# Design review: a minibinder for a tyrosine-protein phosphatase

Target, a tyrosine-protein phosphatase: MIDIHCHILPGIDDGARSMEDSLAMAELAVAEGITHILATPHHKNGKFENNKKDIVNLVQKLQKELDDHKINLTVYPGQEVRLYGELIEDINKDSILFTDEGNTYLLIEFPTMSIPHYTEPLFFQLMQAQIIPVIVHPERNQAIIEEPEILKNLIEKGALAQVTASSYVGVFGKEIAKLSSQLIEANLVHVLASDAHNTRGRAFHMEEAFEKMAIEFGQGKVDQFKENAKNIINGDLFSPPNPSEIKKKKKFFGLF

Starting binder, 64 residues: MVRLTKETLDAAEARIARVEDPKARKSMQIKLRFLRWVLKDSGGENLGSAEVDLEEVLEAVDRQ

In silico complex, binder last:
């Protein structure tokens, strides 16, 4: 398995606190059958600013420790970028890390309660530059939870999205898990990733999530999501399935 | 920056309960449940991103 979203770098954000934590996380990842991790520390989220050079250097240090400890895991440098107005300018300065060496896919986080009004124009500029935004954990954005059509509109305009394994298996509650299933069904998310921060509740859950996906949607869906992760980390283009409508059905008492 | 503690979450919950729009109130309650879970899972340490999220929730409450 390839995990494109993981906070495994030591001491750089709210994930692994030390090299010891990073190595413990790596051992759990390998035990789940993860072979490749994109390390994606927070960038520009209001608390953390992690520049490209520091991330690359720290990935090299982590990879050396993994090799020295005989942990069979390959780690790549990446970023989880909180969307901000100057993003295109910083991309042009070569200061932003993509998922791939070809600068094709970019992991984008929204603010937790909203979608910035400039999102669509900025995404259009990215795509004009042949950069594909990958919206991370849309199932945990409250604007999308309230109105999933916001996500559908962005996907119809060429964005991709990543659903979190912990969200899908119910670690964060039944409402987020149900939305995760609906987004998978509607082709509004295209790749599964851990967003792992520790070895406890925010661990990987990738194997469990793919087992659930095989039961709920069949092995073909699992194979598609795994191939999409491979394409994204390699910078290879692919054609996602057409999105369908989300029907956010709740039980009604017949009073509305 | 607001700290993420049981006390600040309890205060936020009380403010959210007074939000009149039931859709906005439910949305804020879902996020607050997630932040409580993060506080418990972390053991109260290494909460920087969750504290940003709590500040954003409180700003959304203020706009109500």
């Amino acid at each position: 398995m390839i995990d494109i979203h993981c906070h495994i770098l030591p001491g750089i954000d709210d994930g692994a606190r030390s090299m010891e934590d990073s190595l413990a996380m790596a051992e759990l990842a390998v035990a789940e059958g993860i072979t490749h991790i994109l390390a994606t520390p927070h960038h520009k989220n209001g608390k953390f600013e992690n520049n490209k050079k520091d991330i690359v250097n720290l990935v090299q240090k982590l990879q050396k420790e993994l090799d020295d400890h005989k942990i069979n895991l390959t780690v790549y440098p990446g970023q989880e970028v909180r969307l901000y107005g100057e993003l295109i300018e910083d991309i042009n300065k070569d200061s932003i890390l993509f998922t791939d060496e070809g600068n094709t896919y970019l992991l984008i986080e929204f603010p937790t309660m909203s979608i910035p009004h400039y999102t669509e124009p900025l995404f259009f500029q990215l795509m004009q530059a042949q950069i594909i935004p990958v919206i991370v954990h849309p199932e945990r954005n409250q604007a999308i939870i309230e109105e999933p059509e916001i996500l559908k509109n962005l996907i119809e305009k060429g964005a991709l999205a990543q659903v979190t394994a912990s969200s899908y298996v119910g670690v964060f509650g039944k409402e987020i898990a149900k939305l995760s299933s609906q987004l998978i069904e509607a082709n509004l998310v295209h790749v599964l990733a851990s967003d792992a921060h520790n070895t406890r509740g925010r661990a990987f859950h990738m194997e469990e999530a793919f087992e659930k996906m095989a039961i709920e949607f069949g092995q073909g869906k699992v194979d598609q999501f795994k191939e999409n992760a491979k394409n994204i980390i390699n910078g290879d283009l692919f054609s996602p399935p057409n999105p369908s409508e989300i029907k956010k059905k709740k039980k009604f008492f017949g009073l509305f | 920056m607001v700290r993420l503690t049981k006390e600040t979450l309890d205060a936020a919950e009380a403010r959210i309960a007074r939000v009149e729009d039931p859709k906005a109130r439910k949305s804020m309650q879902i996020k607050l449940r997630f932040l409580r879970w993060v506080l418990k899972d972390s053991g109260g340490e290494n909460l920087g991103s969750a504290e940003v999220d709590l500040e954003e929730v409180l700003e959304a409450v203020d706009r109500q």

The site is built mostly from target loops, including Asp14, His42, Thr112, Met113, Arg140, Phe172 and the stretch from Asn198 to Arg202. Target helices add Gln142, Ile145, Glu146, Glu175 and Ile176, and a strand adds Arg82. The binder meets this surface with its second and third helices and the loop between them.

All structures and changes in binding here are computed, not measured. Each trial mutates the running best, initially the starting binder.

## 1. Phenylalanine 34 to tyrosine

The binder's Phe34, in helix 2, packs against the target's Arg140 and Phe172. My read of the prediction is a probable gain in affinity, and the mutation is carried forward.

Tyr34 keeps that packing and adds a hydrogen bond to Arg140, although the binder's Ser27 loses one to Gln142. The hydroxyl likely helps by giving the arginine a polar partner without sacrificing the ring.

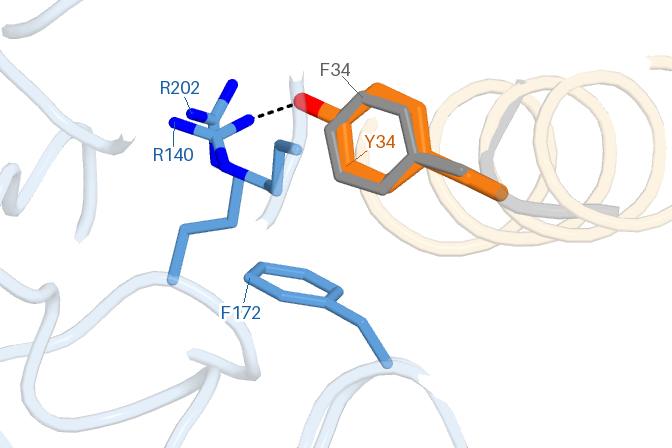
Phenylalanine 34 to tyrosine beside Arg140, Phe172 and Arg202, with the old side chain gray, the new one orange and target residues blue. These views use one predicted model apiece and draw its polar contacts as dashes; only those that persist from model to model count as bonds in the text.

## 2. Glutamate 56 to leucine

In helix 3, the binder's Glu56 forms a salt bridge with the target's Arg82, packs on Pro111 and Thr112, and hydrogen-bonds to the Thr112 backbone. Set against the running best, leucine is predicted to come out ahead, and it is kept.

Leu56 retains only the Thr112 packing, while the binder's Ser27 trades its backbone hydrogen bond to Gln142 for a side-chain one. Perhaps burying a charge here costs more than the polar contacts repay.

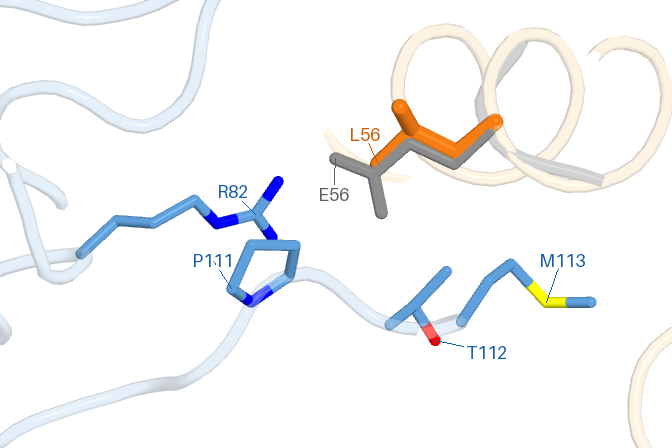
Glutamate 56 to leucine, with the target's Arg82, Pro111, Thr112 and Met113.

## 3. Isoleucine 30 to asparagine, glycine 48 to tyrosine

The binder's Ile30, in helix 2, rests on the target's Ile145, Glu175 and Ile176. Gly48, in helix 3, only grazes the target's Lys47 and Phe48. In silico, affinity falls far below that of the running best, and the pair is discarded.

No reliable bound structure emerges. Asparagine may suit the isoleucine patch poorly, or tyrosine may crowd the loop; this trial cannot separate the two.

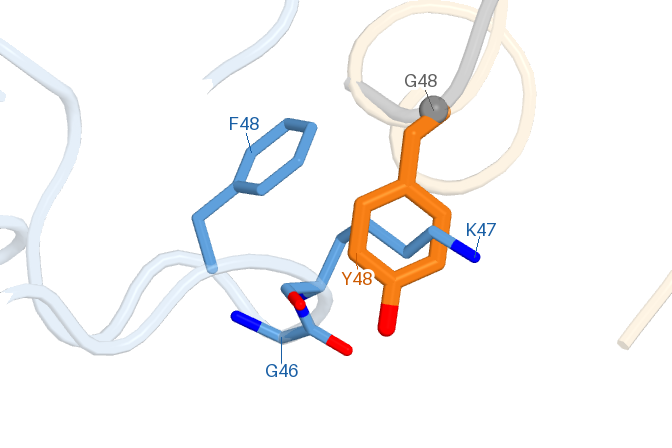
Glycine 48 to tyrosine, laid onto the earlier design's pose, with the target's Gly46, Lys47 and Phe48.

## 4. Alanine 24 to serine, alanine 60 to asparagine

The binder's Ala24, in helix 2, brushes the target's Gln142 and Glu146, while Ala60, in helix 3, packs on Met113. The binder bearing both mutations is predicted to underperform the running best, so neither is kept.

Ser24 still skims Glu146 and Asn60 still meets Met113, so the contacts explain little. Both residues favor helices less than alanine does, a possible cost that cannot be assigned to either alone.

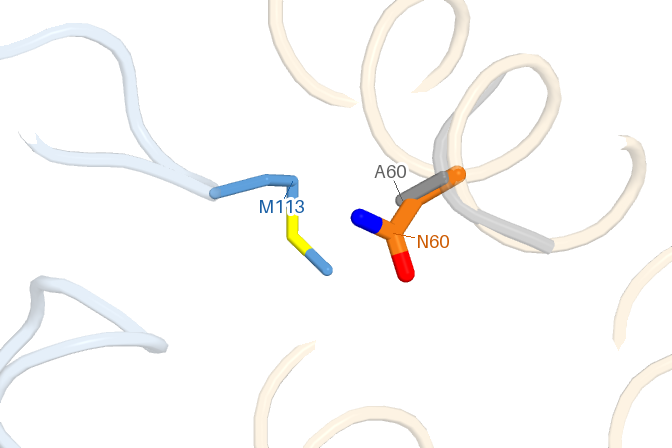
Alanine 60 to asparagine beside the target's Met113.

## 5. Asparagine 46 to aspartate, aspartate 53 to asparagine

The binder's loop residue Asn46 hydrogen-bonds to the backbone of the target's Asp14 and Gly15 and packs on Asp14 and Arg17. Asp53, in helix 3, forms a salt bridge with Arg82 and touches Thr112. This variant is expected to bind far less strongly than the running best and is dropped.

The model cannot place it with confidence. Asp46 would bring negative charge beside Asp14, and Asn53 would remove the charge facing Arg82. Either or both could be responsible.

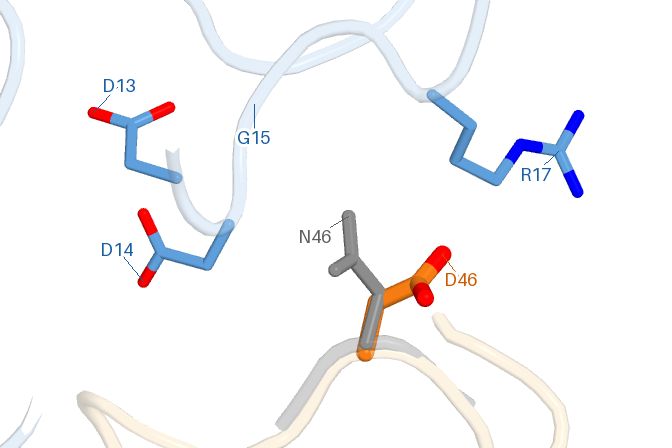
Asparagine 46 to aspartate, laid onto the earlier design's pose, with the target's Asp13, Asp14, Gly15 and Arg17.

## 6. Serine 49 to proline

Early in helix 3, the binder's Ser49 hydrogen-bonds to the target's Asp14, His42 and Asn45 and packs on His42. Applied to the running best, proline is predicted to disfavor binding heavily, so serine stays.

The bound position becomes uncertain. Proline lacks both a hydroxyl and a backbone NH, so it probably dismantles this polar network, and it may distort the helix too.

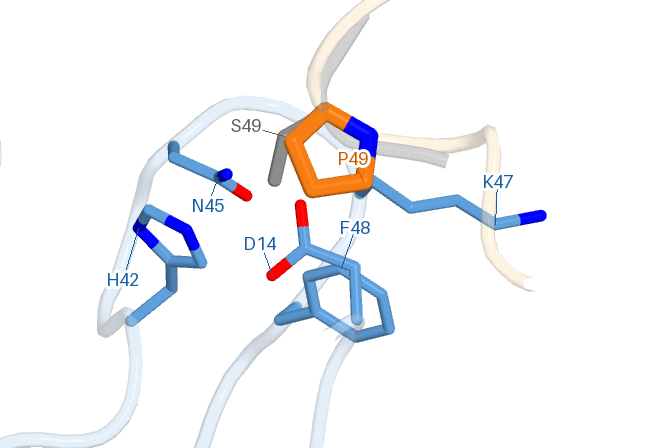
Serine 49 to proline, laid onto the earlier design's pose, with the target's Asp14, His42, Asn45, Lys47 and Phe48.

## 7. Valine 57 to phenylalanine

The binder's Val57, in helix 3, lies against the target's Met113. I read the prediction as probably no real difference in affinity, and valine is retained.

Phe57 also packs on Met113. The binder's Lys31 shifts its packing from Thr112 to Met113, Tyr34 loses a hydrogen bond it had formed with Arg202, and Ser27 regains its backbone bond to Gln142. The ring seems to rearrange contacts without net benefit.

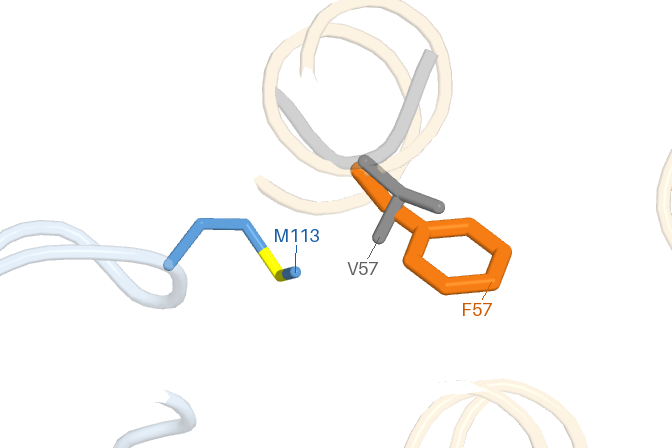
Valine 57 to phenylalanine beside the target's Met113.

## 8. Aspartate 41 to arginine

Late in helix 2, the binder's Asp41 hydrogen-bonds to the target's Asn198 and the Gly201 backbone, packs on Gly201, and bonds to Arg200 through its own backbone. The variant's predicted standing is far below the running best, and it is set aside.

No dependable complex is found. A long, positive side chain is probably a poor fit for a close-fitting loop that carries Arg200 and Arg202.

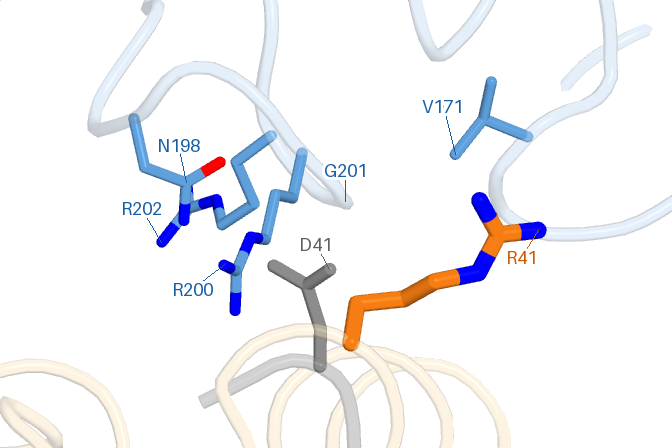
Aspartate 41 to arginine, with the target's Val171, Asn198, Arg200, Gly201 and Arg202.

## 9. Lysine 23 to arginine, tryptophan 37 to tyrosine

Both positions lie in the binder's helix 2. Lys23 packs on the target's Glu146 and hydrogen-bonds to its backbone, while Trp37 covers Val171, Phe172, Gly201 and Arg202. Computed affinity improves over the running best, and both mutations are carried forward.

Arg23 repeats the lysine's contacts. Tyr37 lets go of Arg202, but the binder's Val38 now packs on that arginine and Asp41 bonds to its backbone. The smaller ring may let the helix settle closer, though neither mutation can be credited alone.

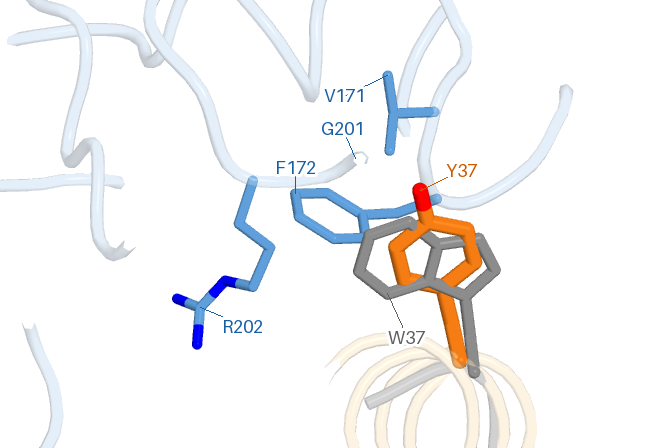
Tryptophan 37 to tyrosine, with the target's Val171, Phe172, Gly201 and Arg202.

## 10. Glycine 48 to glutamine

The binder's Gly48 makes only glancing contact with the target's Lys47. The binder bearing glutamine is predicted to perform like the running best, so glycine remains.

Gln48 packs on the target's Lys47 and Phe48, and the binder's Asn46 picks up contact with Arg17. There is apparently room for a flexible side chain, but little reward. Whether tyrosine fits remains open.

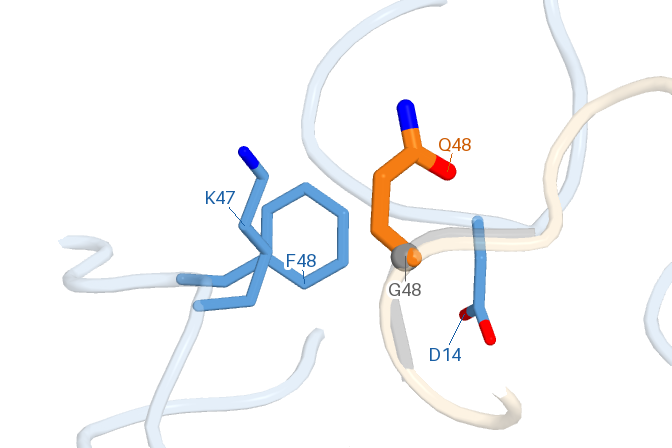
Glycine 48 to glutamine, with the target's Asp14, Lys47 and Phe48.

## 11. Valine 57 to phenylalanine

This mutation now goes into the binder carrying Arg23 and Tyr37, where Val57 still touches the target's Met113. The variant is modelled to bind about as strongly as the running best and is not adopted.

Phe57 keeps the Met113 contact, while the binder's Met28 loses its own. As before, Lys31 moves its packing from Thr112 to Met113 and Tyr34 loses its Arg202 bond. Extra bulk again appears only to exchange contacts.

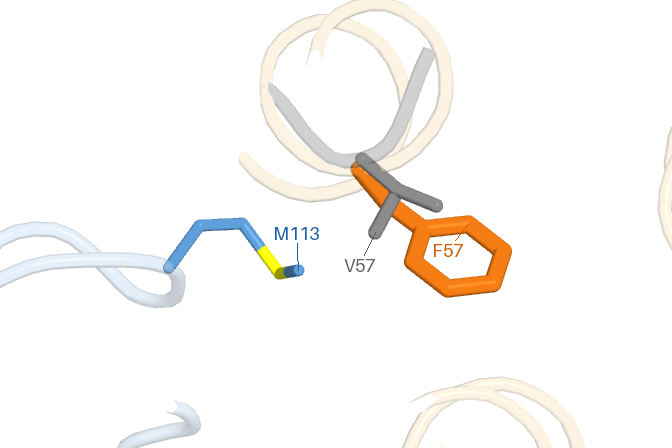
Valine 57 to phenylalanine, with the target's Met113.

## 12. Isoleucine 30 to arginine

The binder's Ile30 sits on the patch formed by the target's Ile145, Glu175 and Ile176. In the running best, arginine is predicted to disfavor binding severely, and it is rejected.

The binder shifts, leaving Arg30 just within reach of Gln142. Its Arg23 stops packing on Glu146, Met28 leaves Met113, and Lys26 loses a salt bridge with Glu175. Despite the nearby glutamate, this patch seems to need a nonpolar partner, which would also fit trial 3.

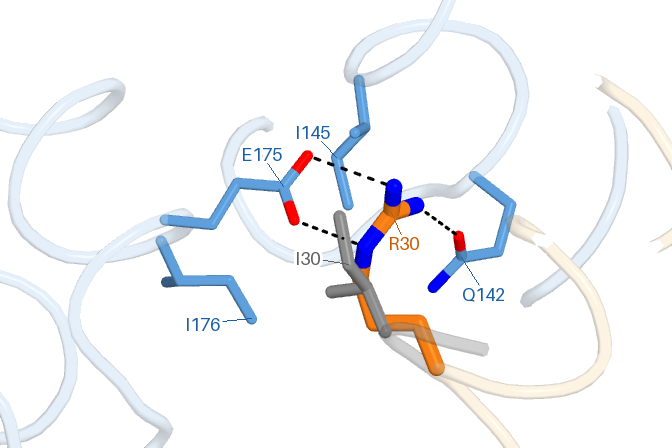
Isoleucine 30 to arginine, with the target's Gln142, Ile145, Glu175 and Ile176.

## 13. Arginine 33 to glutamine

The binder's Arg33, in helix 2, forms a salt bridge with the target's Glu175. My reading of the model is that affinity probably changes little, and arginine is left in place.

Gln33 gives up the bridge and only brushes Phe172 and Gly173. The bridge may be worth little because water competes for it, or because the binder's Lys26 also pairs with Glu175.

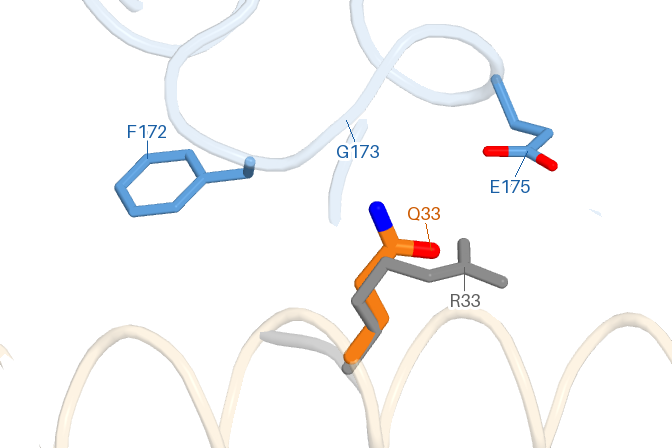
Arginine 33 to glutamine, with the target's Phe172, Gly173 and Glu175.

## 14. Leucine 56 to lysine

The binder's Leu56 packs on the target's Thr112. Compared with the running best, the lysine variant is predicted to fall far short, so leucine stays.

The model yields no trustworthy binding arrangement. Lysine would put positive charge near Arg82, which likely repels it. Since leucine is also favored over glutamate, an uncharged side chain appears to suit this spot.

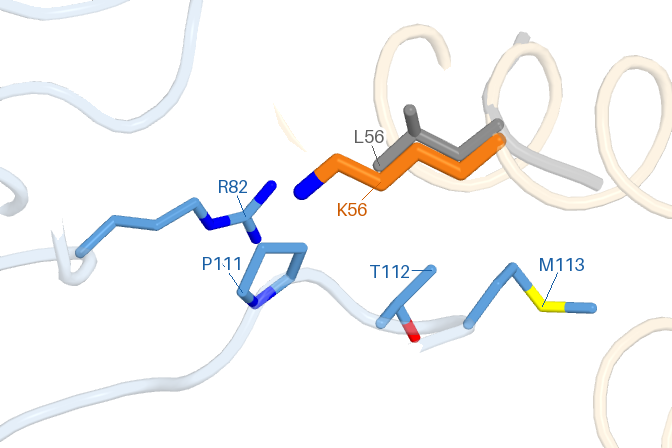
Leucine 56 to lysine, laid onto the earlier design's pose, with the target's Arg82, Pro111, Thr112 and Met113.

## 15. Aspartate 53 to histidine

The binder's Asp53 pairs with the target's Arg82 and packs on Thr112. In silico, affinity declines steeply relative to the running best, and the mutation is discarded.

The complex is no longer confidently modelled. Histidine is bulkier and cannot supply the negative charge for Arg82. Loss of that bridge could also explain trial 5, although Asn46 changes there too.

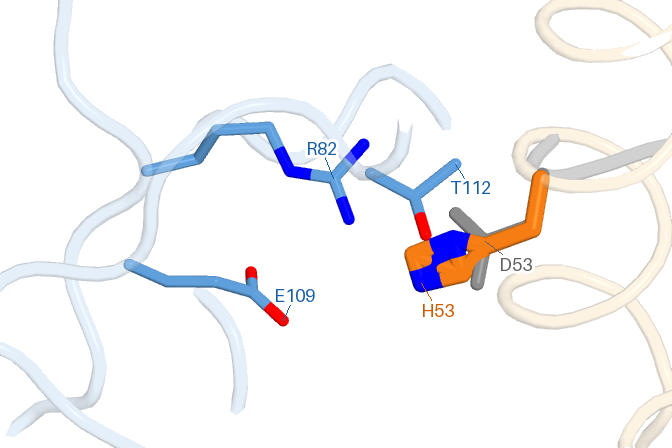
Aspartate 53 to histidine, laid onto the earlier design's pose, with the target's Arg82, Glu109 and Thr112.

## 16. Lysine 26 to glutamine

In helix 2, the binder's Lys26 packs on the target's Glu175 and forms a salt bridge with it. The binder bearing glutamine is expected to perform much like the running best, which stays unchanged.

Gln26 has no lasting target contact, while the binder's Asn46 gains packing on Arg17. As with Arg33, this bridge seems individually dispensable, but removing both is untested.

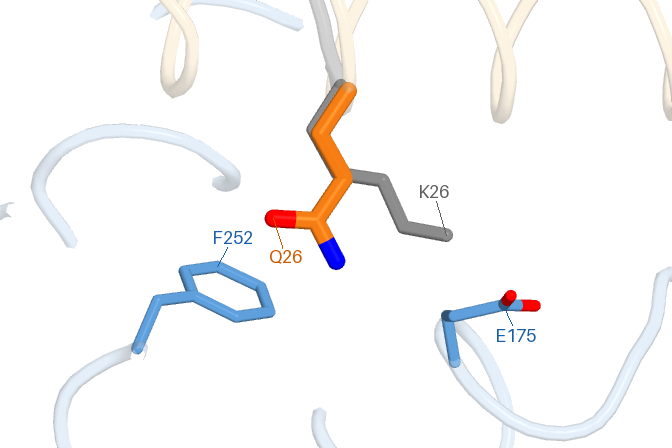
Lysine 26 to glutamine, with the target's Glu175 and Phe252.

## The resulting design

The overall best is the variant from trial 9, carrying Arg23, Tyr34, Tyr37 and Leu56. Its interface is confidently modelled, and it is predicted to bind far better than the starting binder.

Final sequence: MVRLTKETLDAAEARIARVEDPRARKSMQIKLRYLRYVLKDSGGENLGSAEVDLELVLEAVDRQ

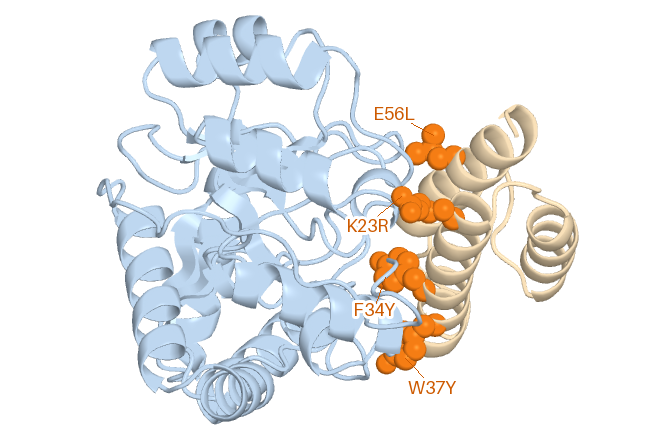
The whole final complex, with the target pale blue, the binder pale orange and side chains that differ from the start as orange spheres.

## What this target wants

Along binder helix 2, the predictions favor nonpolar Ile30 against the target's Ile145 and Ile176, and Tyr34 combining ring packing on Phe172 with a hydrogen bond to Arg140. They also favor short, acidic Asp41 at the Asn198 to Arg202 loop. Arg23 and Tyr37 are supported only as a pair.

In helix 3, they favor small, hydrogen-bonding Ser49 among the target's Asp14, His42 and Asn45, acidic Asp53 facing Arg82, and nonpolar Leu56 on Thr112. The binder's Asn46, Ala24 and Ala60 are sensible to retain, though each is tested only alongside another mutation.

The predictions argue against positive charge at binder positions 30, 41 and 56, proline at 49 and histidine at 53. They are largely indifferent to glutamine at 26, 33 or 48 and to phenylalanine at 57, so a salt bridge or added packing counts only in the right place.